The target is an archaeal phosphotyrosine protein phosphatase: MNKLKVLFVCTGNIDRSPTAEEIFRSYPGVEAKSAGTSELAPTRISKELVEWADLILVMEERHARSVLLNCPGQRSKIVVLGIEDVYKRGDPALRQIIKQKAEPIILGSLEERAH

The starting design is a 70-residue minibinder: NPLDLPPAERLRYRIRKTREDLREIRAFIAHYEAEAREHGANQAVREILEFGYAEYRNVKRRLAELLAQQ

Co-folded model of the target and the binder:
Amino acid sequence: MNKLKVLFVCTGNIDRSPTAEEIFRSYPGVEAKSAGTSELAPTRISKELVEWADLILVMEERHARSVLLNCPGQRSKIVVLGIEDVYKRGDPALRQIIKQKAEPIILGSLEERAH
Amino acid sequence: NPLDLPPAERLRYRIRKTREDLREIRAFIAHYEAEAREHGANQAVREILEFGYAEYRNVKRRLAELLAQQ
Repeated sequence: MNKLKVLFVCTGNIDRSPTAEEIFRSYPGVEAKSAGTSELAPTRISKELVEWADLILVMEERHARSVLLNCPGQRSKIVVLGIEDVYKRGDPALRQIIKQKAEPIILGSLEERAH
Repeated sequence: NPLDLPPAERLRYRIRKTREDLREIRAFIAHYEAEAREHGANQAVREILEFGYAEYRNVKRRLAELLAQQ
């Protein structure tokens, strides 16, 4: 069975989405990547990354819109976590809120695939 | 860091960011409404527009709530 491919998206790909990637890449059955919507992001969102993903977890609604403007028809993969751009990478509070919001979605998807 | 701002300044920051979001949502909706006029509204385009309209209503309500706090 192939791993669940999860793409985390924020603006800069500096703080929020890399933190999420770090947390979940160690989960059994999960392959995690991250990207940013900014032209200056270390890893910029692309059609290739969007098509690779089974699940796209975006920090804010504006990130969902950016994915859809560039890759129409991908709405069903996208879930908005609702995490503000106010944390630094690795901040314990950031790690906690990312787990709280993303973990149930990812574990639920893993469980459904194992059915 | 916006969380370090005094309360009144943090409120003004959130109002500004919410207004920016409304502008982006309106442009997003306009893009797909034009797509629908030119090429027809298939199921994917209709779902995208429904997402956009719901998002617009929610963010507009959030802006009203923030403005009431001034």

The site centers on a target helix that presents charged E61, R62 and R65 beside nonpolar A64, L68 and L69. The binder's first helix meets it with acidic D21 and E24, then I25, F28, H31 and Y32, while its second helix contributes I48, F51 and E55. Binder R14 and the N-terminal loop reach target loop residues E84 and V86, respectively.

All structures and outcomes here are computational predictions, untested by experiment. Each round is compared with the parent sequence, the best design up to that point.

## Round 1: E24R

With E24R, computed binding goes down. In the binder's first helix, E24 forms salt bridges with target R62 and R65, whereas the variant cannot be placed reliably. Arginine would face positive charges here, so repulsion is the likely cause. E24 stays.

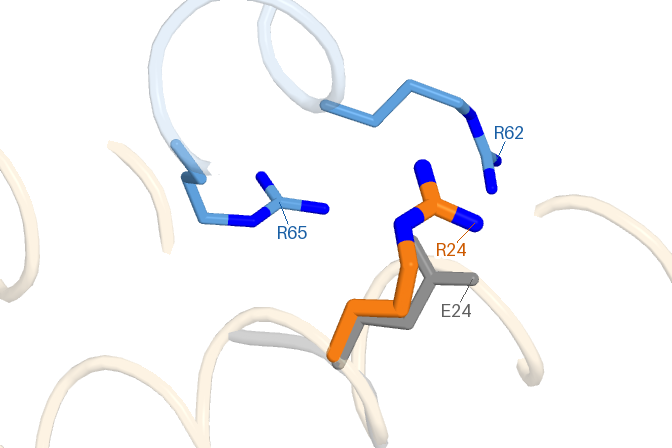
E24R is overlaid on the parent's pose, with the old side chain gray, the new one orange, and target R62 and R65 blue. In every panel, a dashed line is a polar contact in that particular model; the discussion ignores those that don't recur across predictions.

## Round 2: Y32F

Y32F sends computed binding sharply up. The first-helix tyrosine hydrogen-bonds to the backbone of target L68; phenylalanine, lacking the hydroxyl, rests against target L68, L69 and P72. This nonpolar patch seems to reward hydrophobic contact more than that hydrogen bond. F32 enters the parent sequence.

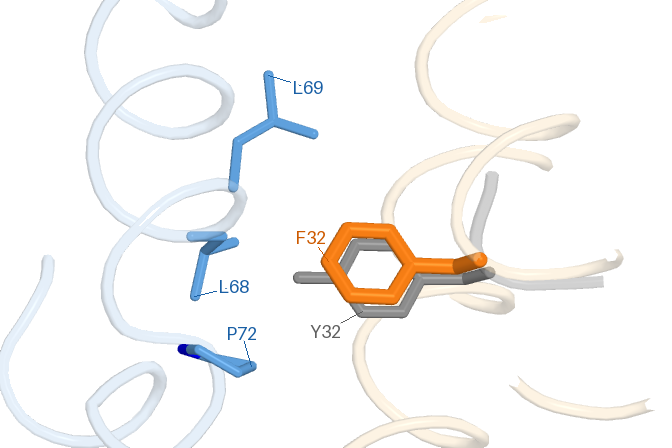
Y32F is shown with target L68, L69 and P72.

## Round 3: E24L and F51V

When E24L and F51V are combined, computed binding goes far down. In the parent, E24 pairs with target R62 and R65, and second-helix F51 touches target L68. The variant has no dependable placement. Losing the charge, the large ring or both could be responsible, and neither change is kept.

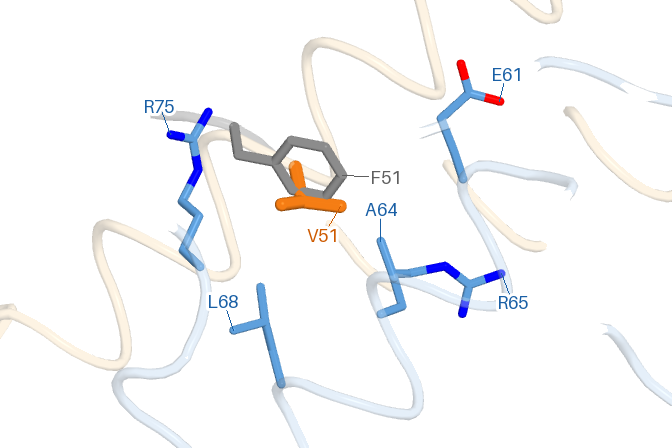
F51V appears among target E61, A64, R65, L68 and R75.

## Round 4: E55D

Computed binding goes up with E55D. Either acid at this second-helix position forms a salt bridge with target R65 while lying against the similarly charged target E61. With aspartate, binder F51 also reaches target A64 and R65, so the shorter side chain may let the ring settle closer. D55 is carried forward.

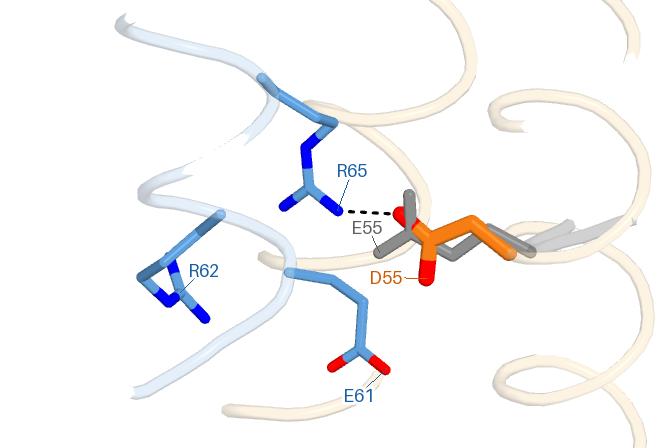
E55D is drawn beside target E61, R62 and R65.

## Round 5: R14Y

R14Y moves computed binding up. Although first-helix R14 pairs with target E84 in the starting design, it has no consistent partner in the current parent. Tyrosine lies against E84 and hydrogen-bonds to it, while binder N1 and P2 regain contact with target V86. The more rigid side chain may steady this end of the interface, and Y14 is kept.

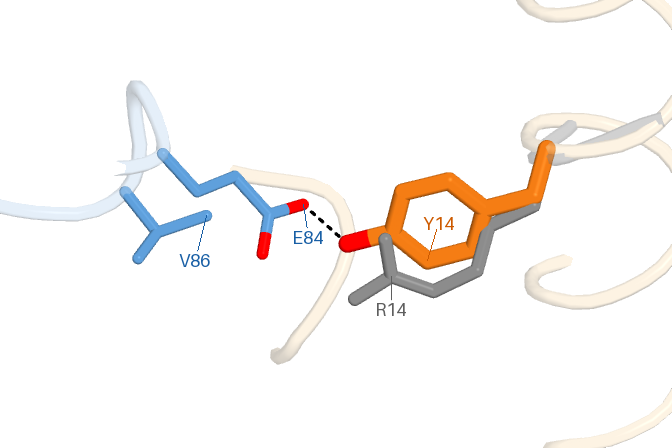
R14Y is shown near target E84 and V86.

## Round 6: R26E

R26E leaves computed binding about level. Neither residue at this first-helix position consistently reaches the target, which probably explains why reversing the charge matters so little. The parent keeps R26.

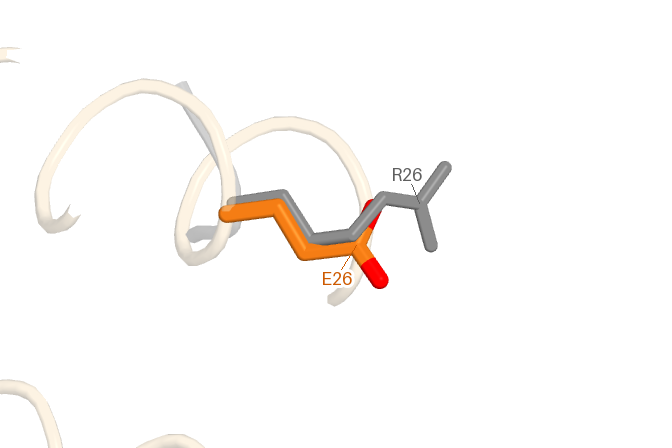
R26E is shown with no target residue near enough to draw.

## Round 7: I25Y

After I25Y, computed binding goes steeply down. First-helix I25 rests on target R65, and tyrosine keeps that contact while adding a hydrogen bond. Elsewhere, binder F51 gains target R75, but N1 and L3 lose target V86, Y14 stops resting against target E84, and binder K17 nears the positive target R62. The bulkier ring may disturb the wider fit. I25 remains.

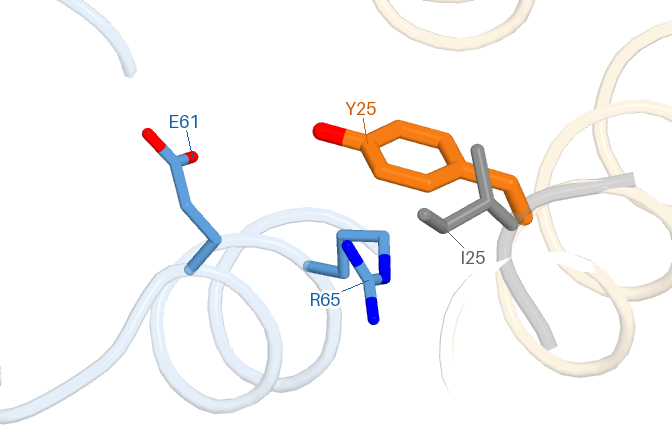
I25Y appears beside target E61 and R65.

## Round 8: K60Q

Computed binding is essentially unchanged by K60Q. This second-helix position has no stable target contact as either lysine or glutamine, so there seems little to gain or lose. K60 stays.

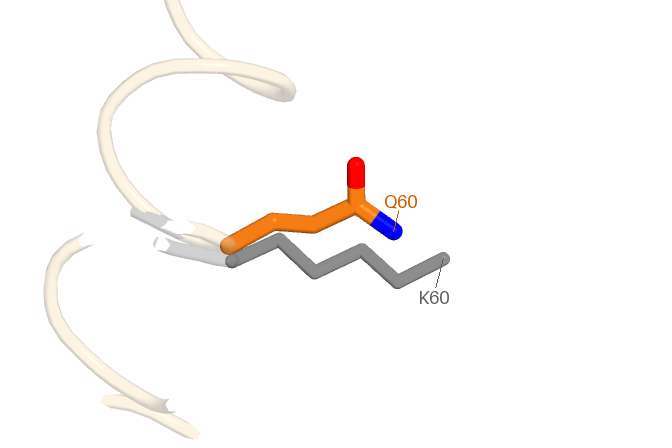
K60Q is drawn without target residues, as none lies close enough.

## Round 9: A44E and D55K

Together, A44E and D55K take computed binding far down. In the parent's second helix, A44 grazes target P72 and D55 pairs with target R65; the variant yields no trustworthy arrangement. Lysine might complement target E61, but it would trade attraction to R65 for repulsion. That is a plausible cause, though A44E may contribute. Both are dropped.

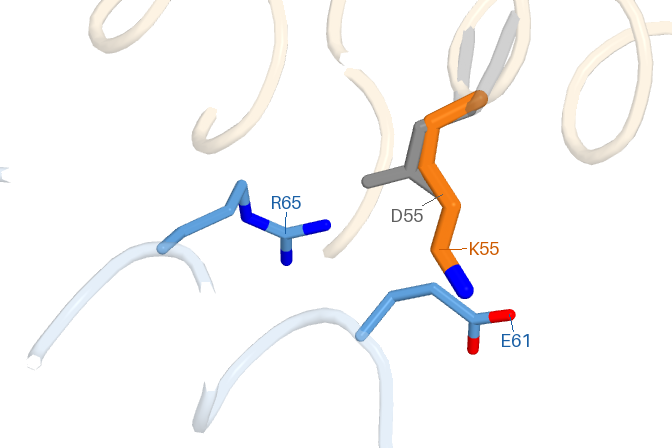
D55K is overlaid on the parent's pose beside target E61 and R65.

## Round 10: A44L

With A44L, computed binding holds about steady. Leucine makes fuller contact with target P72 than alanine does, but the added nonpolar contact brings no clear predicted benefit. The parent retains A44.

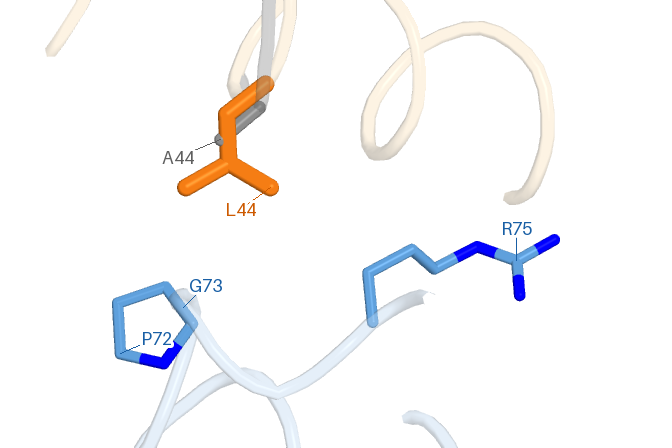
A44L is shown with target P72, G73 and R75.

## Round 11: F51Q

F51Q brings computed binding down. The phenylalanine nestles among target E61, A64, R65 and L68, whereas glutamine only brushes target R75. Binder D55 also stops resting against E61. A new salt bridge from binder E47 to R75 apparently cannot replace the ring's broad contact, and F51 stays.

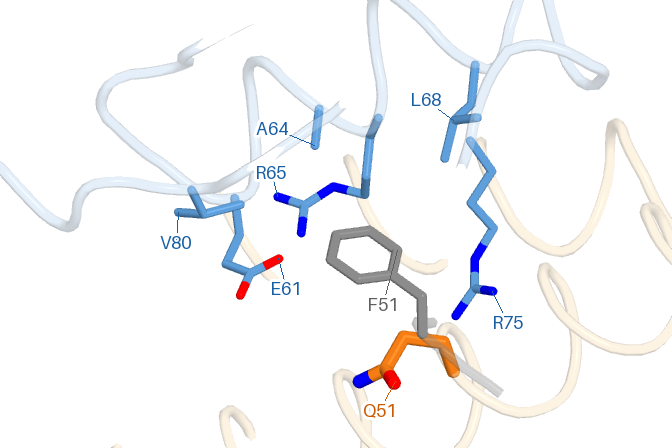
F51Q appears among target E61, A64, R65, L68, R75 and V80.

## Round 12: I48P and V59K

With I48P and V59K, both in the second helix, computed binding goes up. Proline keeps isoleucine's contact with target P72 but gives up target L68. Where valine had no regular partner, lysine forms a salt bridge with target E61, despite lying near the positive target R65. Binder A44 also closes against P72, and binder E47 and F51 meet target R75. The gain could reflect the charge pair, the adjusted packing or both. Both changes join the parent sequence.

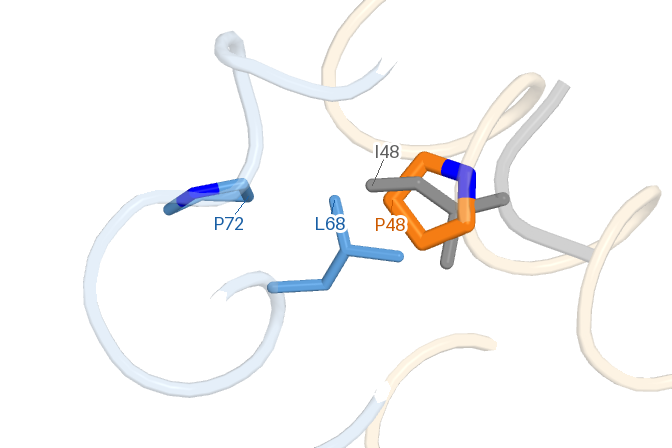
I48P is drawn with target L68 and P72.

## Round 13: E47Q

E47Q makes no appreciable difference to computed binding. Both side chains lean from the second helix against target R75, suggesting that this contact does not need a negative charge. E47 is retained.

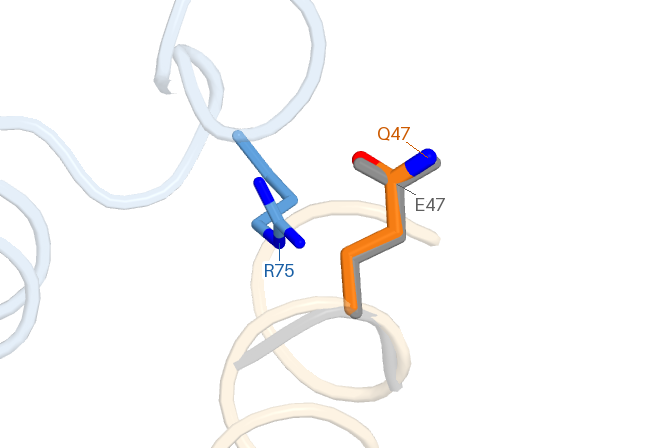
E47Q is shown beside target R75.

## Round 14: P2M and P48R

Pairing P2M with P48R sends computed binding down. In the N-terminal loop, methionine preserves proline's contact with target V86. R48 exchanges contact with target P72 for L68 and hydrogen-bonds to the target backbone at L68, C71 and G73, while binder K17 gains a salt bridge to target E60. However, binder F32 loses L68 and P72, and binder A44 loses P72. The lost packing may outweigh the polar gains, but neither change is tested alone. The parent stays as it is.

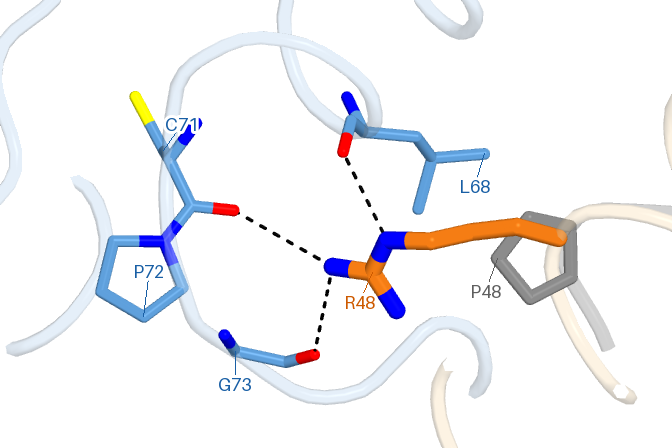
P48R appears with target L68, C71, P72 and G73.

## Round 15: F28E

Under F28E, computed binding goes down a long way. First-helix F28 spans target R65, L68 and L69. Glutamate stays against R65 and forms a salt bridge with it, but abandons the leucines. The binder shifts, rearranging its contacts around target V86 and breaking the hydrogen bond from Y14 to target E84. A charge pair seems a poor substitute for covering the leucines, and F28 remains.

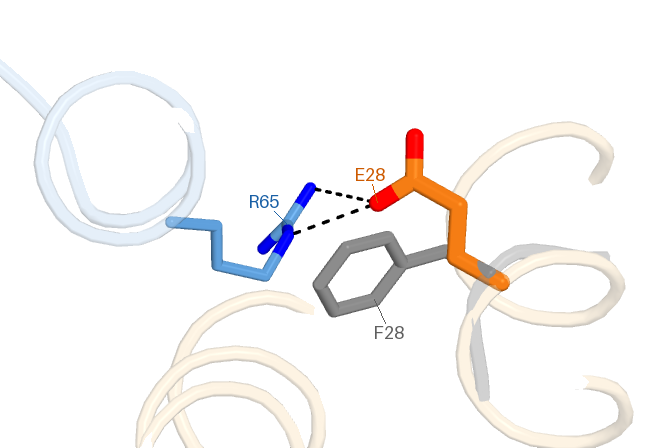
F28E is shown near target R65, with the parent overlaid on the variant's pose.

## Round 16: F51R

F51R drives computed binding sharply down. Phenylalanine now touches target E61, A64, R65, L68, R75 and V80, while arginine offers only a salt bridge to E61. Binder E24, F32 and P48 also lose their respective links to target R65, L68 and P72. As with glutamine, a polar side chain appears unable to fill the ring's role. The change is not kept.

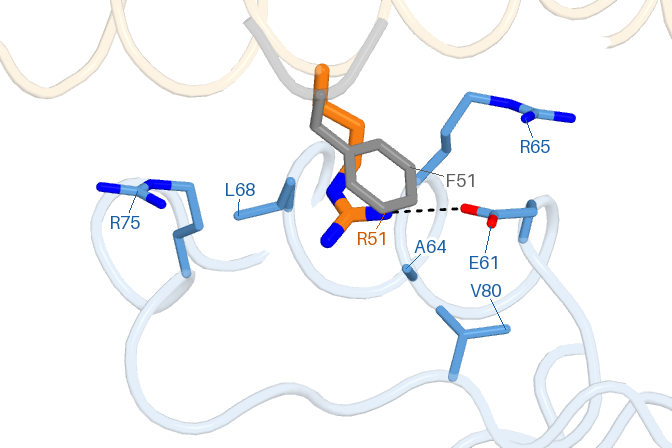
F51R is drawn among target E61, A64, R65, L68, R75 and V80.

## The final design

The best design in the series carries R14Y, Y32F, I48P, E55D and V59K, and its computed binding is far above that of the start.

Its sequence is: NPLDLPPAERLRYYIRKTREDLREIRAFIAHFEAEAREHGANQAVREPLEFGYADYRNKKRRLAELLAQQ

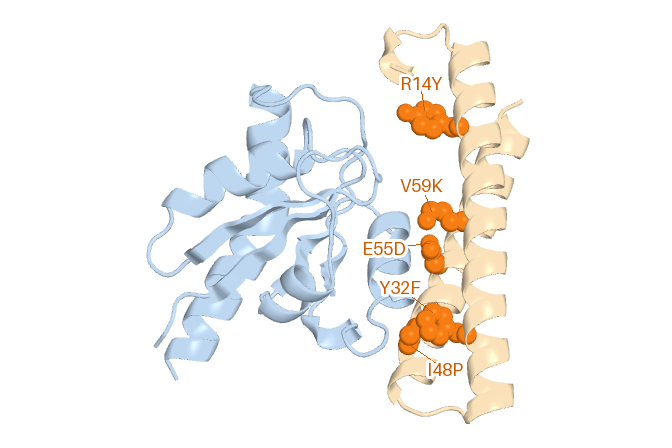
The final complex shows the target in pale blue and the binder in pale orange, with side chains that differ from the start as orange spheres.

The predictions favor a binder that covers the target helix with nonpolar rings: F28 over R65 and the leucines, F32 at L68, L69 and P72, and F51 around A64 and L68. Beside these, they favor acidic residues facing target R62 and R65, supplied by D21 (never varied), E24 and D55, with the shorter acid preferred at 55. Toward the edge, they favor Y14 against target E84, with the N-terminal loop resting on target V86. P48 by target P72 and K59 by target E61 are supported only as a pair.

The changes tried singly at binder positions 26, 44, 47 and 60 make little difference. The predictions argue against a positive charge at 24 and possibly 55, a bulky tyrosine at 25, and polar or charged replacements for F28 or F51. On this surface, they disfavor a new hydrogen bond or salt bridge that costs the central rings their packing.